A minibinder for a Nitrosomonas DUF4440 domain

A tryptophan on one of its helices is the landmark of this site on a DUF4440 domain-containing protein from an unclassified Nitrosomonas. The binder is an 80-residue minibinder. All structures and outcomes here come from computer prediction, and real binding may differ.

Target sequence: MELELAEHIKQLELKLLQTDLTANPTLMDDLIAGDFEEISSNGRVNSRNDVVNWLLQKNNNIQWVLTNFRIKVLTDDVVLVIYIAKILNGPNSASKGSIRSSIWKCRDQNWKIIFHQASQIDEIL

Starting binder: MYEEAKRLLRRMYPHLSGSLKRQAERAIRMMDEDADSFETVTALAQFLKDAEAEASADNTELRRDIWALQVLLQENFAPG

This is the structural model for those sequences.
Amino acid sequence: MELELAEHIKQLELKLLQTDLTANPTLMDDLIAGDFEEISSNGRVNSRNDVVNWLLQKNNNIQWVLTNFRIKVLTDDVVLVIYIAKILNGPNSASKGSIRSSIWKCRDQNWKIIFHQASQIDEIL
Amino acid sequence: MYEEAKRLLRRMYPHLSGSLKRQAERAIRMMDEDADSFETVTALAQFLKDAEAEASADNTELRRDIWALQVLLQENFAPG
Repeated sequence: MELELAEHIKQLELKLLQTDLTANPTLMDDLIAGDFEEISSNGRVNSRNDVVNWLLQKNNNIQWVLTNFRIKVLTDDVVLVIYIAKILNGPNSASKGSIRSSIWKCRDQNWKIIFHQASQIDEIL
Repeated sequence: MYEEAKRLLRRMYPHLSGSLKRQAERAIRMMDEDADSFETVTALAQFLKDAEAEASADNTELRRDIWALQVLLQENFAPG
């Protein structure tokens, strides 16, 4: 049950990272809440519009690996997500990736991301 | 962050057309003057699309640098 929810949310995170959203334009409205915001790894606060514009410009050939993926159920309808994200097919295999957190909120059985933050990993622990 | 992006852009210069080189130079100026703006990110993303479209398949070094910059940009944005 909680494991099934974690896997479902993991697949939603991967959809946002890897899906060609130009070819699937309704997916952004399906997955991204109207009040979404994020903090990027350089400390910039990005609005929903900034993130949506980036998703339309991203290169969809990048392959992401999510490890150490876990959720914390805050309420029946709200989960906190924590994971490590790395790019598998980058030019430098020494990339350490980032640790990320997100908050997902469910309404009418539809999960939407309301918050995301990435932090760069300086060292491998 | 943007120091590595500028290094990659400058390393590309010998391989760029005049138009792409001017676009890269504009992106570097934006990084120096307005590093925190999303307009700078948008300029970099547009450069990468244009450079990938124009780069010869045989120019392995240029294509490697294009990909490295693409990866650098995408590491710093939301999964969504």

That tryptophan is the target's W54. At the start, binder F38 and V41 meet it from helix 3, and L73 and Q74 from helix 4. Helix 4 also lies along the target's N59, N61 and I62 loop and reaches I87 and P91. Each mutant is compared with the baseline, the best design so far, initially this one.

Predicted binding after W67Q deteriorates. Binder W67 rests against the target's N61 and I62 and hydrogen-bonds to the backbone of N89, whereas the glutamine cannot be placed with confidence. It can still donate a hydrogen bond, so the missing ring surface may be what matters.

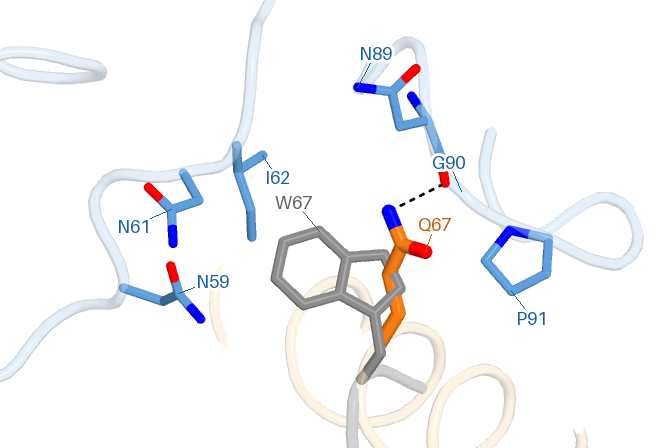
W67Q near target N61, I62 and N89, with the old side chain gray, the new one orange and target residues blue. The close-ups each come from a single predicted structure, whose polar contacts are dashed; the text counts only contacts that most of the models share.

The binder with E75F should bind less avidly than the baseline. The glutamate lies against the target's I87 and hydrogen-bonds to S95. Phenylalanine cannot form that bond, a plausible cost, although its own position is uncertain.

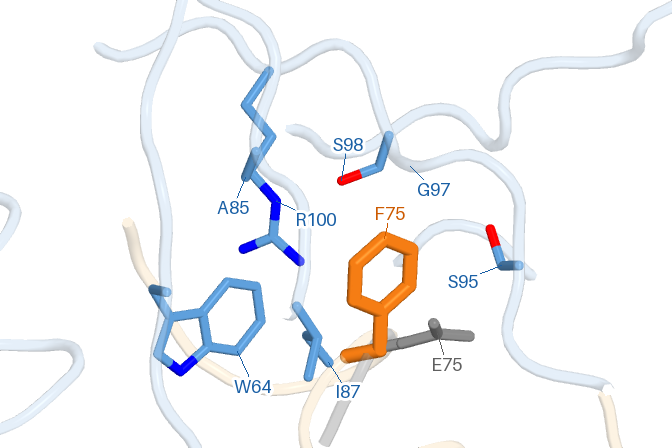
E75F near target I87 and S95.

F38M+G80M probably makes a far better binder. Binder G80 only grazes the target, but M80 settles among the target's L16, V51, I113 and H116, while its backbone hydrogen-bonds to E38 and W54. Binder M38 keeps the contact with target D50 and trades W54 for R44. A flexible, nonpolar side chain filling a largely hydrophobic patch is an attractive explanation, though neither change is tested alone. The pair becomes the baseline.

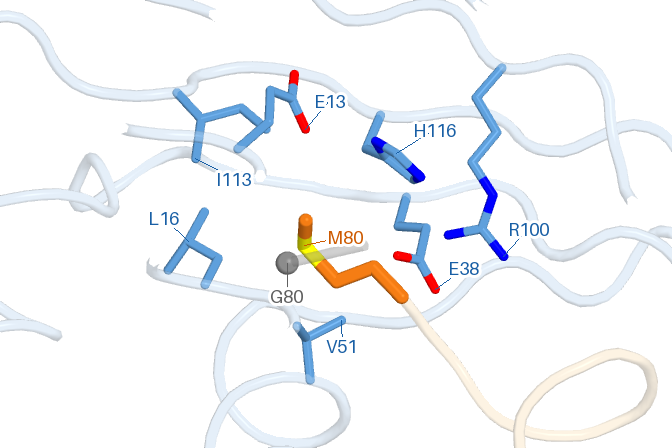
G80M near target L16, V51, I113 and H116, with the old binder superposed on the new pose.

The binder bearing L73I+P79V is predicted to engage the target far less tightly. Binder residue 73 touches target W54 either way. Binder P79 contacts the target's N46, V51 and W54, with a backbone hydrogen bond to W54; valine retains the W54 contact and adds E38, but loses the rest. Proline may hold the tail in a useful shape, though the branched isoleucine could also contribute to the loss.

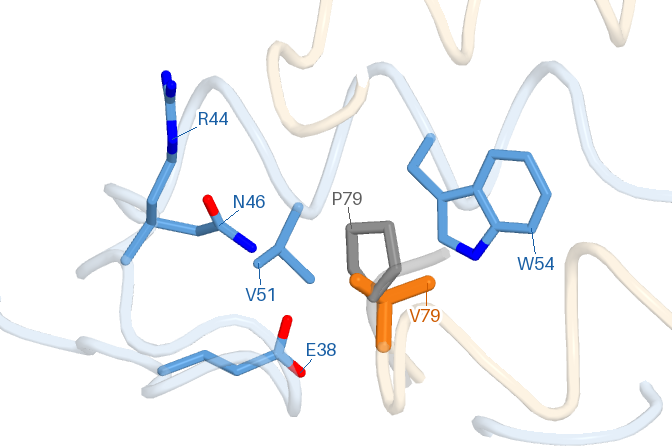
P79V near target E38, N46, V51 and W54.

Modelled binding after W67M deteriorates. Methionine gives up the tryptophan's contacts with target N61, I62 and N89 and touches P91 instead, while binder V71 loses target G90 and P91. With the glutamine result, this suggests that neither polarity nor hydrophobicity alone replaces the indole ring.

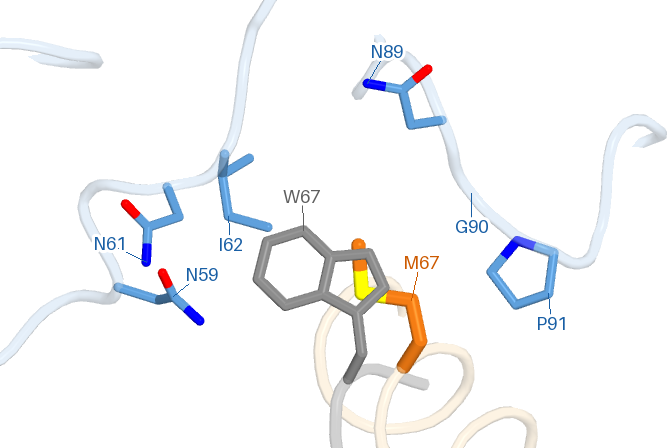
W67M near target N61, I62, N89 and P91.

The binder with M38K+L73M should bind far less avidly. Binder K38 forms a salt bridge with the target's D50 but leaves R44, whose positive charge may disfavor a lysine. Binder M73 still meets target W54, yet the backbone bond from binder P79 to W54 disappears. Whichever change is responsible, the new salt bridge does not make up for it.

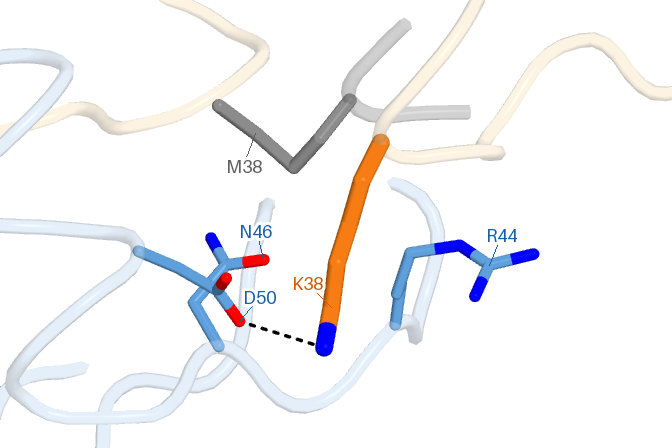
M38K near target R44, N46 and D50.

A68E is probably a neutral change. The alanine just brushes the target's P91, and the longer glutamate rests against it. Proline offers no charge to pair with, which may be why the added contact brings no evident gain. The baseline keeps its alanine.

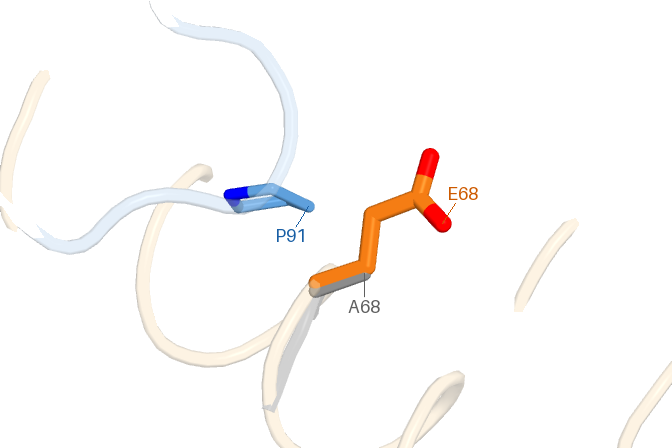
A68E near target P91.

The binder bearing M1D is expected to engage the target more tightly. The methionine makes only glancing contact with target Q120, the aspartate has no lasting partner, and binder Q74 loses its contact with target N59. The contacts do not explain the gain. M1D joins the baseline.

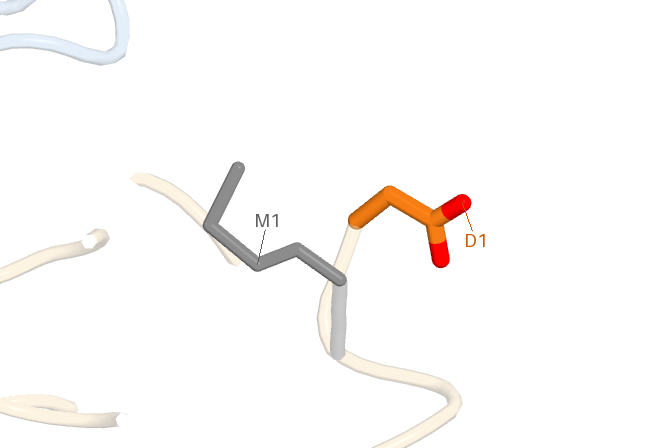
M1D, with the old binder superposed on the new pose and no target residue close enough to draw.

Computed binding after D36A+Q74M deteriorates. Binder residue 36 keeps its backbone hydrogen bond to target R44, though alanine removes a negative charge near that arginine. Binder Q74 lies among the target's W54, I62, W64 and I87, and methionine retains only W54 and I87. The polar amide may fit here better than a wholly nonpolar chain, but the two changes cannot be separated.

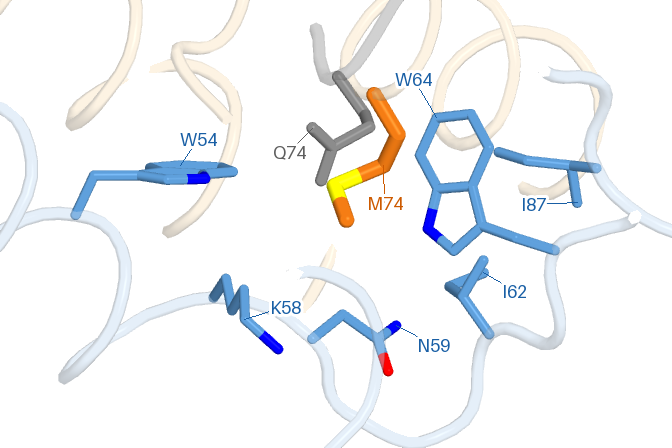
Q74M near target W54, I62, W64 and I87.

The binder with N59D should bind about as avidly as the baseline. This is the binder's own N59, a loop residue with no persistent target contact as either amide or acid, so a neutral result is unsurprising. The change is not kept.

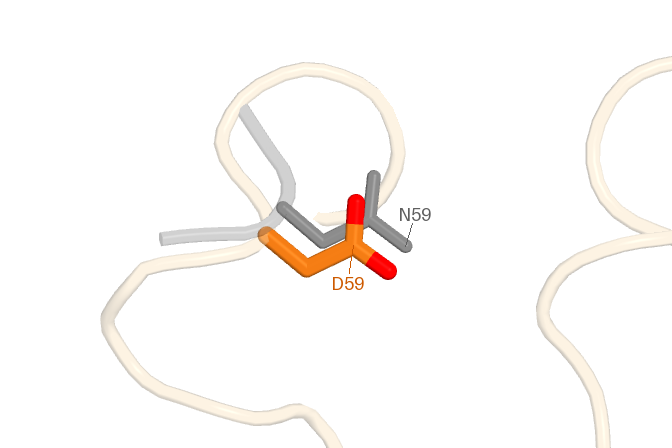
Binder N59D, with no target residue close enough to draw.

L72V+M80I probably makes a worse binder. Binder residue 72 has no stable target contact in either form. Binder I80 keeps the target's L16 and H116 and the backbone bond to E38, but exchanges V51 for L17. The patch may prefer an unbranched chain, although the smaller valine could instead disturb the binder's own fold.

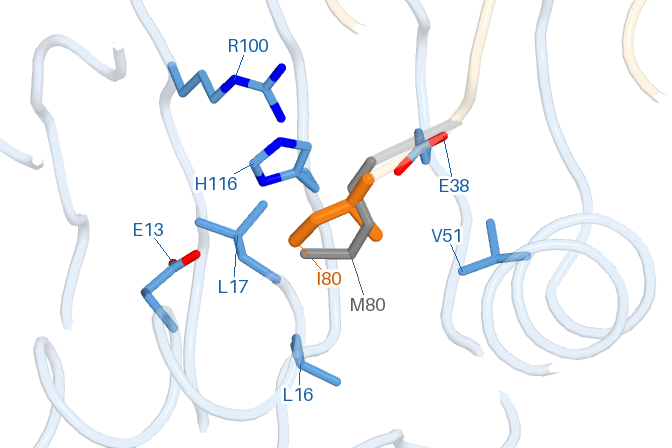
M80I near target L16, L17, V51 and H116.

The binder bearing T40I+E75D is predicted to engage the target more tightly. Binder residue 40 stays clear of lasting target contact. The shorter acid at binder position 75 preserves the I87 contact and S95 hydrogen bond, while giving up a backbone bond to target S41. Elsewhere, binder D36 swaps its backbone bond to target R44 for a salt bridge, and binder Q74 and M80 regain target N59 and I113, respectively. A small adjustment of the whole interface may account for the gain, and both changes enter the baseline.

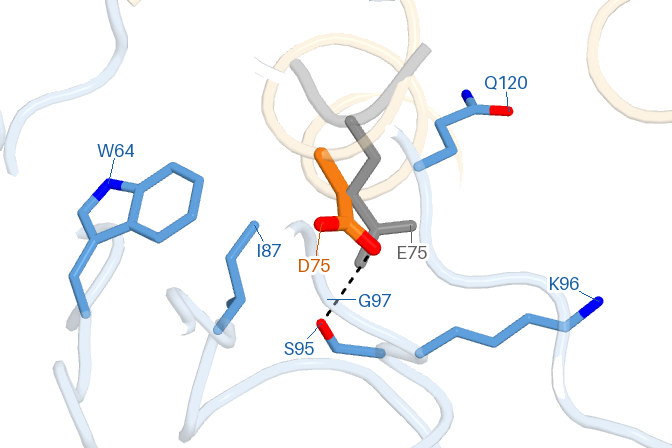
E75D near target W64, I87 and S95.

Predicted binding after V71P+A78S deteriorates sharply. Binder V71 fits against the target's I87, G90 and P91, whereas proline scarcely reaches I87. Binder residue 78 keeps its contact with target W54, but binder W67 loses target N61 and I62. Proline lacks the backbone NH that a helix needs, so distortion of helix 4 is a likely cause, though the serine may share in it.

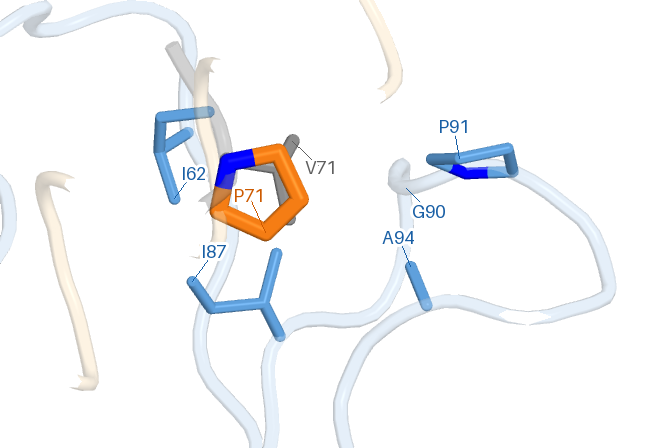
V71P near target I87, G90 and P91.

The binder with D36N+A78E should bind far less avidly. Asparagine at binder position 36 forfeits the salt bridge to target R44. Binder E78 still touches target W54 and adds a hydrogen bond to N46, but sits close to the like-charged E38, and neighboring binder P79 loses its hold on W54. Both the lost attraction and the new repulsion could contribute.

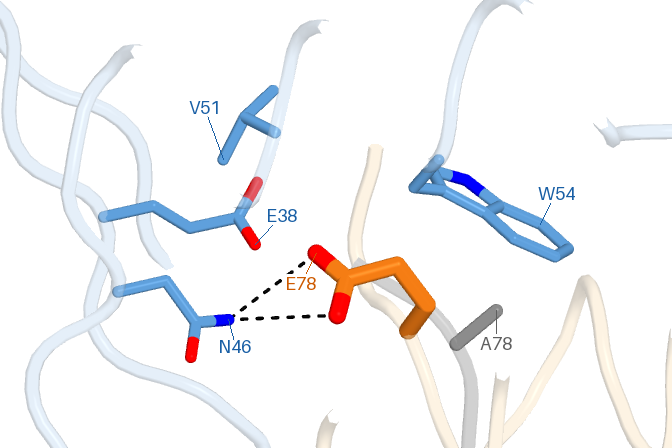
A78E near target E38, N46 and W54.

S37V+V71L probably makes a worse binder. Valine lacks the hydroxyl with which binder S37 can hydrogen-bond to target N42, and that bond is lost. Binder L71, although larger than valine, keeps only the target's I87 and loses G90 and P91. This loop may favor a compact side chain, but the serine's loss could matter as much.

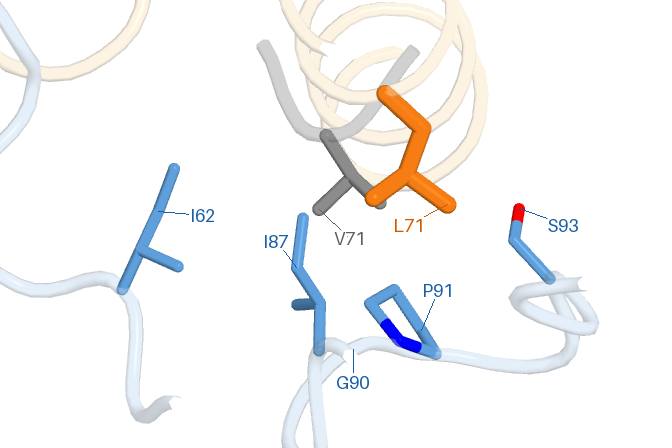
V71L near target I87, G90 and P91.

The binder bearing W67E+D75E is expected to engage the target far less tightly. Binder E67 loses the tryptophan's contacts with target N59, N61 and I62 and hardly reaches N89. Binder E75 keeps target I87 and S95, adding W64 and a hydrogen bond to the I87 backbone. Given the earlier results at position 67, losing the indole is probably the main cost, though this mutant also reverses part of a favorable pair.

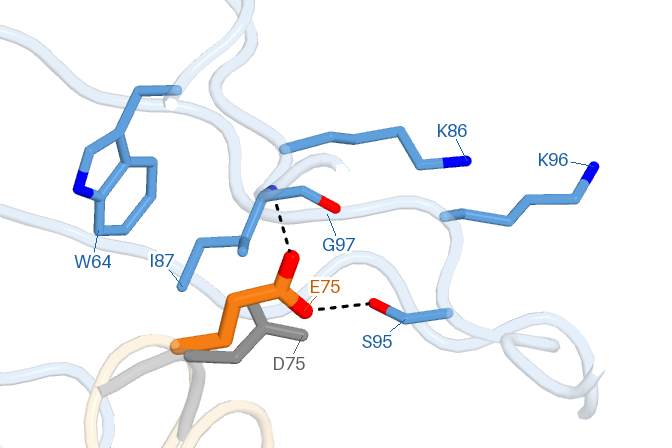
D75E near target W64, I87 and S95.

The best design overall carries M1D+F38M+T40I+E75D+G80M. It is predicted to bind far better than the starting binder, and its interface is modelled with confidence.

Final binder: DYEEAKRLLRRMYPHLSGSLKRQAERAIRMMDEDADSMEIVTALAQFLKDAEAEASADNTELRRDIWALQVLLQDNFAPM

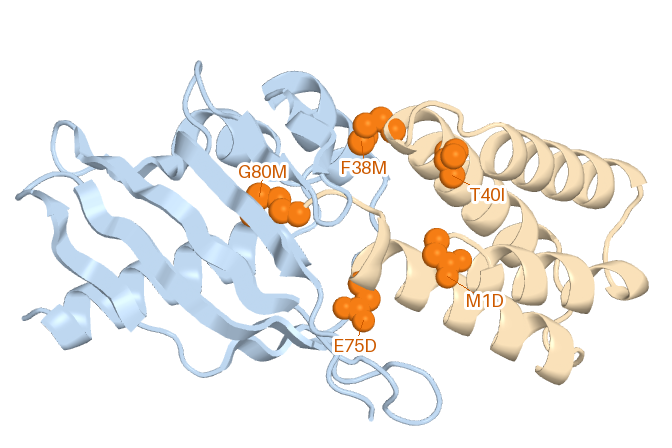
The final complex, with the target pale blue, the binder pale orange and side chains that differ from the start as orange spheres.

The predictions favor a binder that surrounds the target's W54, here with V41, L73, Q74, A78 and P79, and extends to the patches on either side. On one side, they favor methionine at binder position 80, among target L16, V51, I113 and H116. On the other, they favor tryptophan at binder position 67, against target N61 and I62, and a compact valine at 71, beside target I87 and P91. At the polar margins, the preferred binder residues are an aspartate at 75 for target S95, an aspartate at 36 and a methionine at 38 by target R44, and a serine at 37 for target N42.

The clearest changes to avoid, each tested alone, are replacing binder W67 and putting phenylalanine at 75. The paired changes also argue, less directly, against proline within helix 4, an acid near target E38, a lysine near target R44, and replacing binder L73, Q74 or P79. An extra hydrogen bond or salt bridge is no assurance of better predicted binding when established contacts are lost along the way.